# A minibinder against F0F1 ATP synthase subunit delta

## The starting interface

The starting design is a 94-residue helical minibinder set against F0F1 ATP synthase subunit delta from Oceanobacillus, possibly a single domain of that protein. Every structure and binding outcome described here is computed, not measured.

Target: MSNVVVAKRYADALFSLAAEQQKLEQFVADFKIVQPVFQNDKKLAKFLTHPKIDNAKKKQLVIEAFQGIDQTILNTLQLLVDRHRTTIIPTIIDEFISLVNDAKGVADATVYSTRKLSDEEKNHLERSFAVRLGKSAVQLNNIVDPSVLGGMKIRVGNTIYDGTVKGKLDRISRSIVSANK

Starting design: MSKKEKKEKAIKKIKKELKRLKKKEKKYLKEAKKNGGEEDIEAKAEKDYKKLFKMLNKFGKDGVLDKATLLDLRNKIADQKMEFYLELIKIEEQ

Modelled complex:
Amino acid sequence: MSNVVVAKRYADALFSLAAEQQKLEQFVADFKIVQPVFQNDKKLAKFLTHPKIDNAKKKQLVIEAFQGIDQTILNTLQLLVDRHRTTIIPTIIDEFISLVNDAKGVADATVYSTRKLSDEEKNHLERSFAVRLGKSAVQLNNIVDPSVLGGMKIRVGNTIYDGTVKGKLDRISRSIVSANK
Amino acid sequence: MSKKEKKEKAIKKIKKELKRLKKKEKKYLKEAKKNGGEEDIEAKAEKDYKKLFKMLNKFGKDGVLDKATLLDLRNKIADQKMEFYLELIKIEEQ
């Protein structure tokens, strides 16, 4: 079973529990604390996968590090230690946040641009794409890609919106041919 | 003492105790190297870290430290404890 499929199952379960408890916002806040630790702490990754450290010690460290977050989250982290799945924790969190955004009508999008966008440019795109997609809001993550000819490219899920000069010219060409004569 | 001053003092105390434990760990690791791990150094370190987490928890219960600060300090303490265990395992493997 792929890591993404397993991660989605954990995220779905966590979403259901958080929704039942009316704690979606609390879970998001707690996960924003947890995720960078599991993403960035190479010593933690080494410790949690070390064959000579028993699972009881691994779980104790997790409890000590994260005491104060929601107990359901803390219990899930401990279960993931027992299942040897601590490496997918960042993916679980990504999937959970995506589910919360969907419930709020917020779309996640990635914008590829030749240079880093200013906050004003980013906000403008977010408003424009929220209207275009029929969503309450769009949350943009900007990735700099110098190879994007003439502007930017926006990915929303599997859909790409191409704002390059070539994309515009292709649409104009089709419009002119259709309206000709 | 103002709320801000109590917070700063608590953070300094936790960081001071963490530094003191780091010095103690260097001594423990030196003894483990010399004796091949005969002494139960893991149990000594565990007791020391339990005291530190208990102190941190009390600052939280007393309202001196907020949730974000508590979690940040917990992560710092846990990182040091984890590094110590990894170093101890290296010594026991030689």

The binder's helix 3 makes most of the contacts. Its Leu71 lies against the target's Ile33, Phe66 and Ile69, while its Ala78, Met82, Tyr85 and Leu86 cover the surface around the target's Leu61 and Phe47. Binder Lys67, Lys81 and Glu83 form salt bridges with target Asp30, Glu64 and Lys43, respectively. Helix 2 runs alongside, meeting target Lys57, Gln60 and Glu64.

Each step modifies the baseline, the best design so far, and is compared with it.

## The middle of helix 3

Step 1, E46Y+R74Y+K81T+E83W, is predicted to be very harmful. No reliable pose emerges. The replacements remove side chains that hydrogen-bond to target Gln60 and the Glu64 backbone, and that pair with target Glu64 and Lys43. Losing so much polar pairing at once may explain the result.

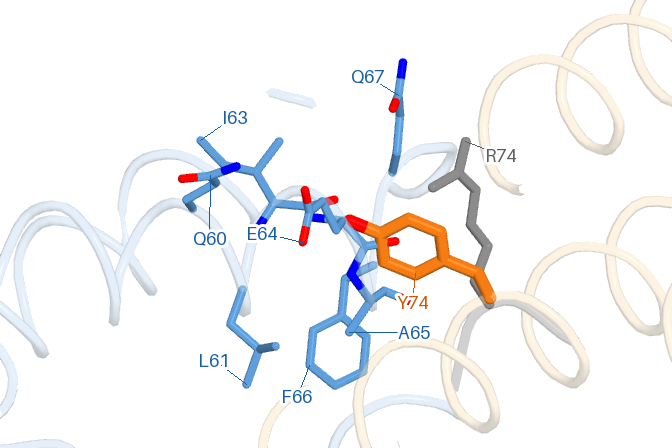
R74Y, overlaid on the earlier pose near target Glu64, Ala65 and Gln67, with the old side chain gray, the new one orange and target residues blue. In every panel, a dashed line is a polar contact in that particular model; the discussion ignores those that don't recur across predictions.

Step 2, D79E, is predicted to be harmless, but is not kept. The longer acid still sits near target Asp41, so the like-charge pairing remains.

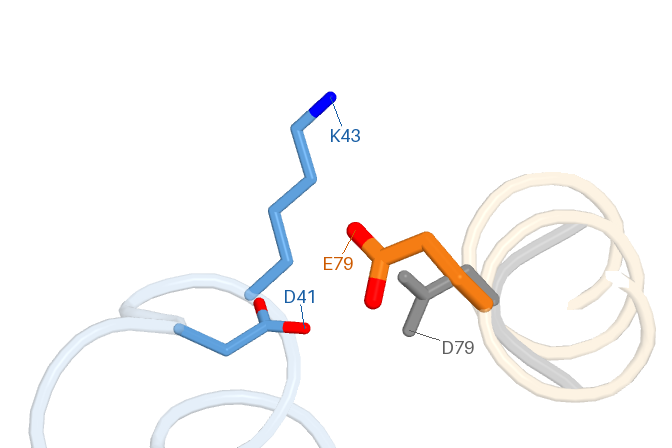
D79E beside target Asp41 and Lys43.

In step 3, R74L+A78V+M82W+Y85K comes out far behind in the prediction. The complex cannot be placed with confidence. Binder Met82 normally fits among target Lys43, Leu44, Phe47 and Leu61, where a rigid tryptophan may be too bulky. Lysine also displaces the binder's aromatic ring beside target Phe47, so blame cannot be assigned.

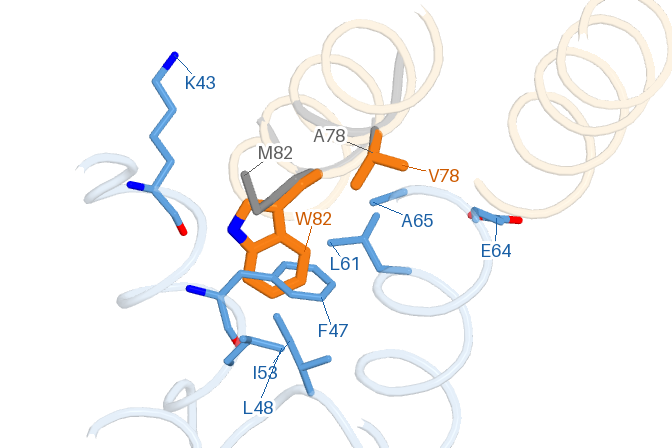
M82W+A78V, overlaid on the earlier pose near target Phe47, Leu61 and Ala65.

## The two ends of helix 3

Step 4, K67R+L86F, is expected to help and becomes the baseline. Binder Arg67 keeps the salt bridge to target Asp30 and adds contact with Ile33. Where leucine meets only target Phe47, the broader Phe86 ring also reaches Lys43, Lys46 and His50. This wider coverage plausibly outweighs binder Leu71 slipping away from target Phe66 and Ile69, though neither replacement is tested alone.

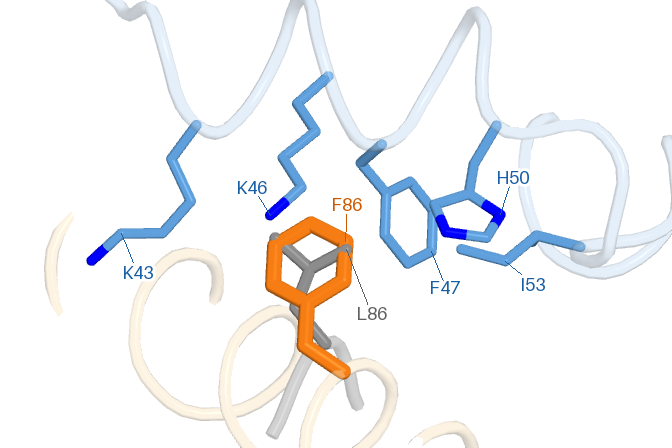
L86F among target Lys43, Lys46, Phe47 and His50.

For step 5, E93D, the prediction is essentially unchanged, and the baseline stays. The shorter acid stops packing against target Lys52 but keeps the salt bridge, suggesting that charge matters more than length here.

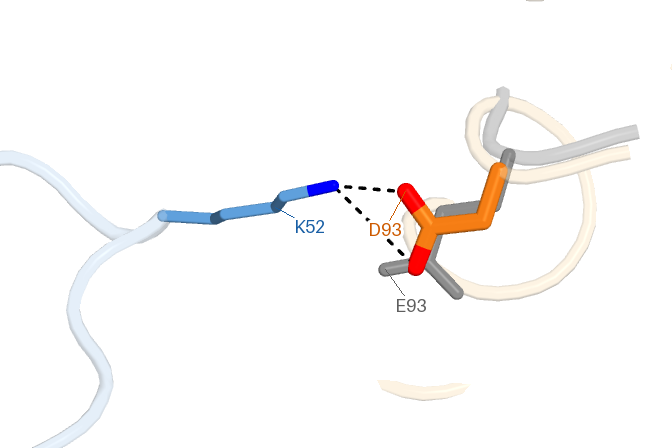
E93D beside target Lys52.

Step 6, Y85V+F86L, is expected to hurt. Binder Val85 still touches target Phe47 but no longer reaches Lys57, and Leu86 retains only target His50. The smaller side chains probably leave this patch poorly covered.

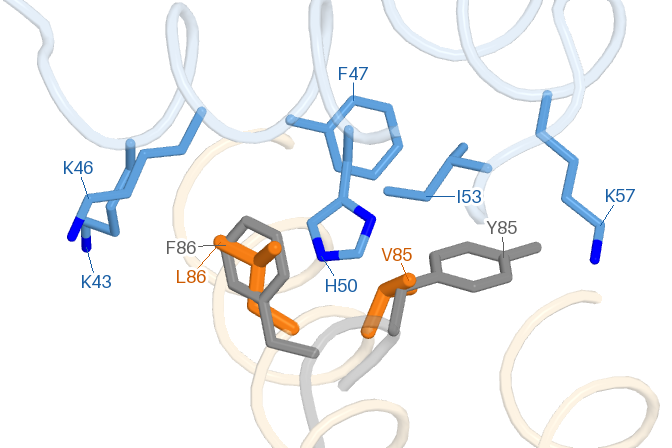
F86L+Y85V near target Phe47, His50 and Lys57.

With E42D+R67K+L71Q+E93W, step 7 falls far behind in the prediction. Binder Asp42 and Lys67 preserve their salt bridges but lose packing on target Lys57 and Ile33, respectively. Binder Gln71 gains a hydrogen bond to the target's Ala65 backbone, yet puts a polar amide against nonpolar Ile33. Binder Trp93 cannot pair with the charge of target Lys52. These costs may add up.

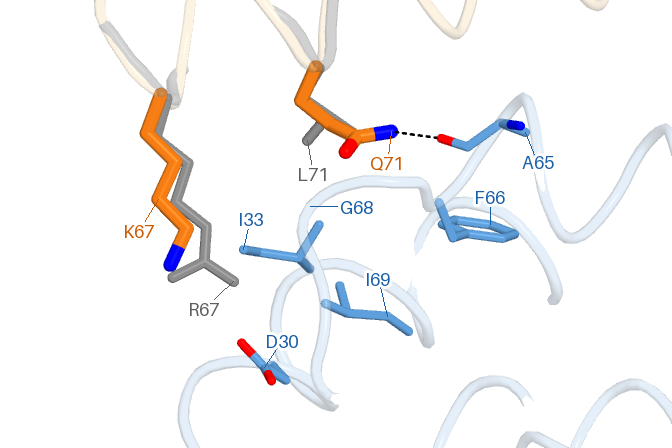
R67K+L71Q near target Asp30, Ile33 and Ala65.

## Around the target's Lys43 and Phe47

Step 8, E83D, is predicted to be helpful and is carried forward. Aspartate packs and pairs with target Lys43 just as glutamate does. The difference appears nearby: binder Asp79 now also forms a salt bridge with Lys43 and no longer sits close to target Asp41. The shorter side chain may let both acids share the lysine.

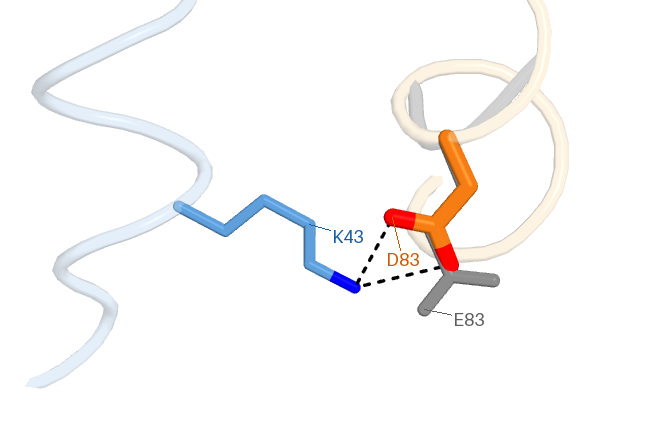
E83D beside target Lys43.

In step 9, A78V+M82K+F86L+E93K is expected to hurt badly. Binder Lys82 gains a salt bridge to target Asp41, but brings a charge among Leu44, Phe47 and Leu61, which is probably costly. Binder Leu86 loses target Lys43 and His50, and Lys93 sets a positive charge against target Lys52. Extra packing by binder Val78 does not rescue the combination.

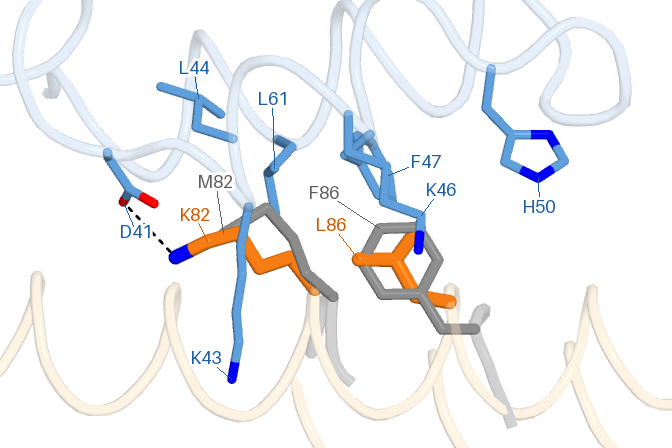
M82K+F86L near target Asp41, Leu44, Phe47 and Leu61.

Step 10, F53Y+R67Q+D79P+F86A, is predicted to be very harmful. The binder finds no convincing pose. The replacements remove charged partners of target Asp30 and Lys43, strip a ring from target Phe47, and put proline inside helix 3, where it could disrupt the backbone.

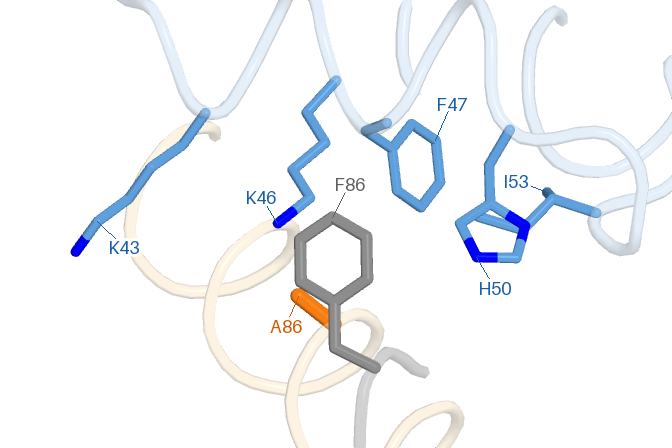
F86A near target Lys46, Phe47 and His50.

The prediction puts step 11, N75S+K81F+F86K+E93L, far behind. Its placement is uncertain, so only the old contacts offer clues. The binder gives up its salt-bridge partners for target Glu64 and Lys52, while its Lys86 would face a patch already bearing target Lys43 and Lys46.

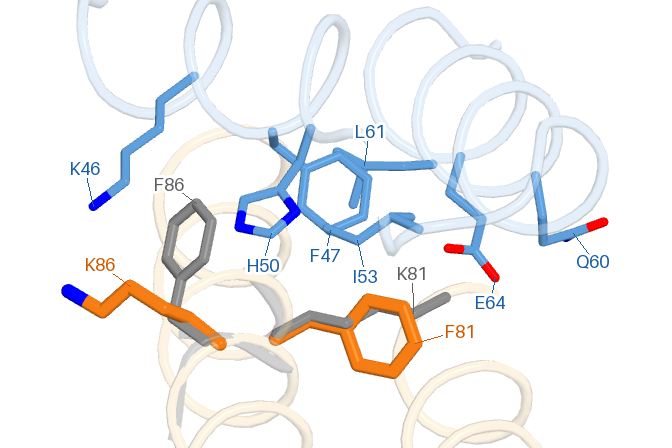
F86K+K81F, overlaid on the earlier pose near target Phe47, Leu61 and Glu64.

## The edges of the interface

Step 12, K50M+R67E, comes out behind in the prediction. Binder position 50 only grazes the target with either side chain. Binder Glu67, however, loses the hold on target Asp30 and Ile33, and repulsion from Asp30 is a plausible cause.

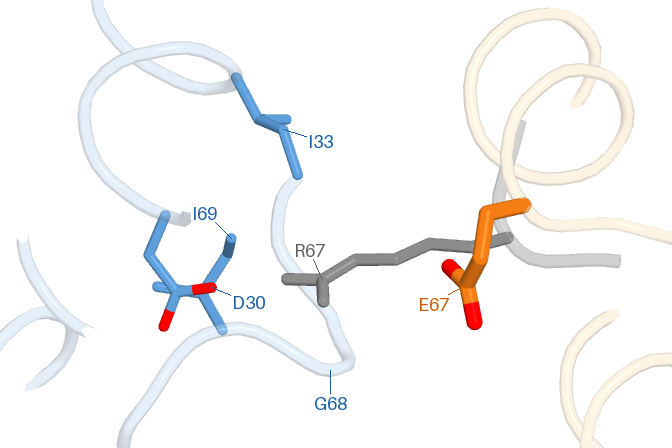
R67E near target Asp30 and Ile33.

E93F, in step 13, is predicted to be harmful. The ring packs on target Lys52 but cannot form a salt bridge. Together with the neutral result for aspartate, this points to the value of a negative charge at binder position 93.

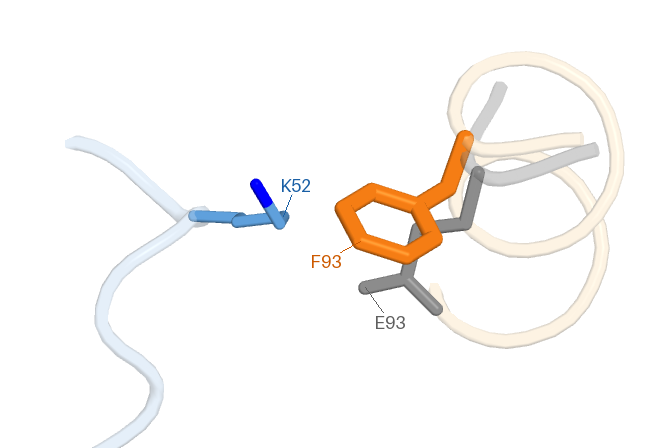
E93F beside target Lys52.

Step 14, D83W+Y85G, is expected to hurt severely. Neither new residue keeps a stable contact. The acid at binder position 83 no longer holds target Lys43, and the tyrosine's coverage of target Phe47 and Lys57 is gone. Glycine may also weaken the helix.

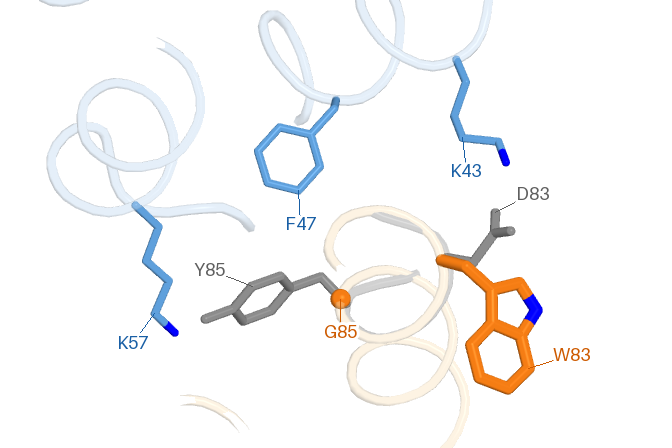
Y85G+D83W near target Lys43, Phe47 and Lys57.

Step 15, F53G, is predicted to be harmless, and the baseline stays. The binder's ring no longer rests on target Glu64, so that contact apparently contributes little.

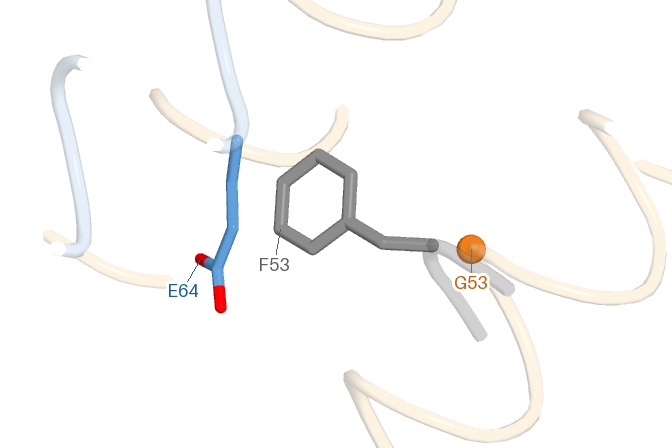
F53G near target Glu64.

## Facing the target's Val37 and Phe66

In step 16, L52I+F53L+N75L+D79S comes out ahead in the prediction and becomes the baseline. Where asparagine only brushes target Val37, binder Leu75 packs against both Val37 and Phe66, a good nonpolar match. Binder Ser79 trades the salt bridge to target Lys43 for a hydrogen bond, Leu53 rests on target Glu64, and Ile52 makes no lasting contact. Binder Asn57 and Arg67 also gain hydrogen bonds to target Gln67 and the Gly68 backbone. Leu75 is a likely contributor, but is not isolated.

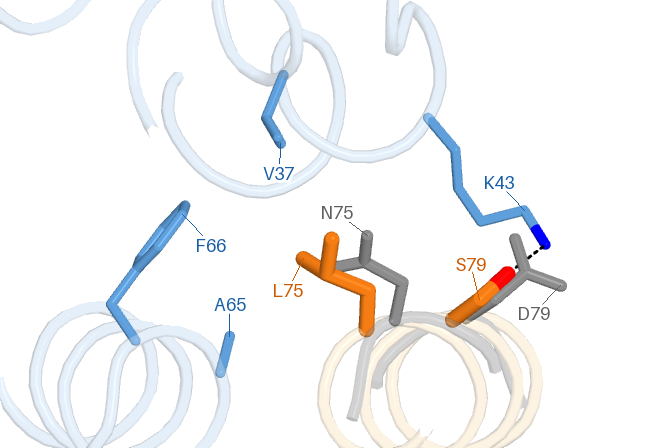
N75L+D79S near target Val37, Lys43 and Phe66.

Step 17, L53Y+R67A+L71M+R74Y, draws level in the prediction and is not adopted. Binder Ala67 gives up target Asp30 and Gly68, and Tyr74 keeps its packing but loses a hydrogen bond to the target's Gln67 backbone. Binder Tyr53 still rests on target Glu64. Meanwhile, binder Met71 extends beyond target Ile33 to Phe66 and Ile69, which may offset the polar losses.

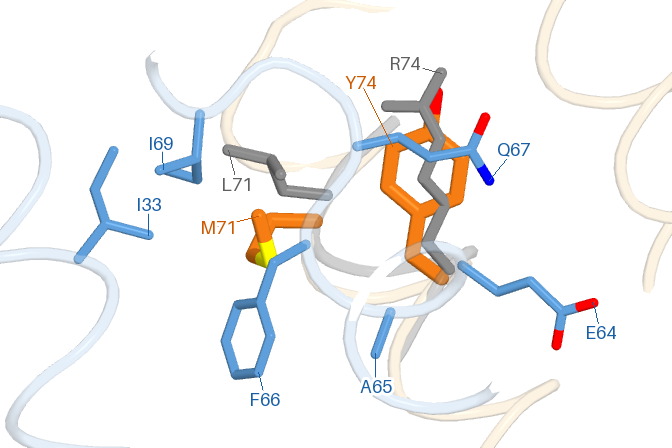
L71M+R74Y near target Ile33, Phe66, Gln67 and Ile69.

Step 18, L75N+A78V, is expected to hurt. Binder Asn75 loses target Val37 and Phe66, while Val78 adds contact with target Ala65. Hydrogen bonds from binder Arg67 and Arg74 to the target backbone also disappear. This fits a useful role for Leu75, although valine may share the blame.

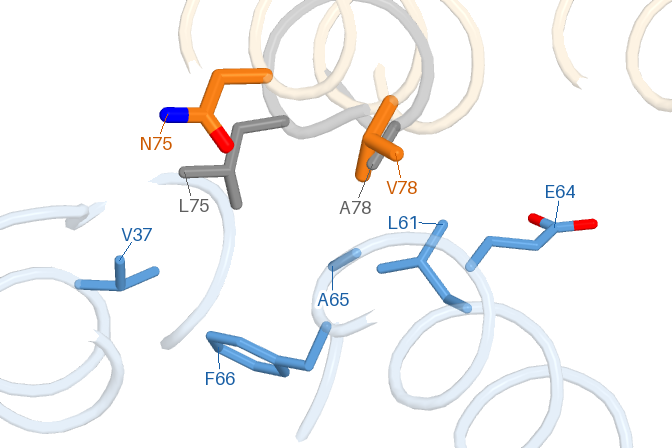
A78V+L75N near target Val37, Leu61, Ala65 and Phe66.

## The whole interface

The best design is the one from step 16, carrying L52I+F53L+K67R+N75L+D79S+E83D+L86F. It comes out far ahead of the start in the prediction, with a confidently modelled interface.

Final design: MSKKEKKEKAIKKIKKELKRLKKKEKKYLKEAKKNGGEEDIEAKAEKDYKKILKMLNKFGKDGVLDRATLLDLRLKIASQKMDFYFELIKIEEQ

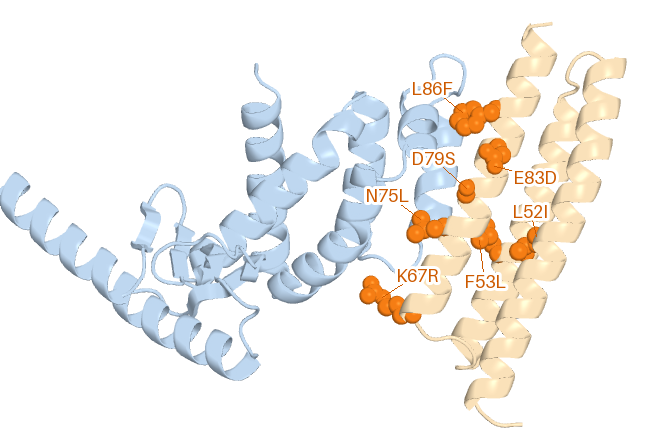
The final complex, with the target pale blue, the binder pale orange and side chains that differ from the start as orange spheres.

The predictions favor a nonpolar stripe along the binder's helix 3: Leu71, or possibly methionine, on target Ile33; Leu75 on Val37 and Phe66; Ala78 and Met82 on Leu61; and aromatic Tyr85 and Phe86 around Phe47. Much of this evidence comes from combined replacements.

Around that stripe, they favor complementary charges. The clearest cases are an acid at binder position 93 for target Lys52, and aspartate at 83 for target Lys43. Binder Arg67 suits target Asp30, though its loss is tolerated alongside other changes, and binder Lys81 pairs with target Glu64. Binder position 53 is permissive, and 79 accepts serine or an acid.

The predictions argue against an acid at binder position 67, a hydrophobic residue at 93, and smaller or charged side chains at 85 and 86. Valine at 78, lysine or tryptophan at 82, and proline or glycine within helix 3 appear only in combinations that fall behind, and are best treated with caution.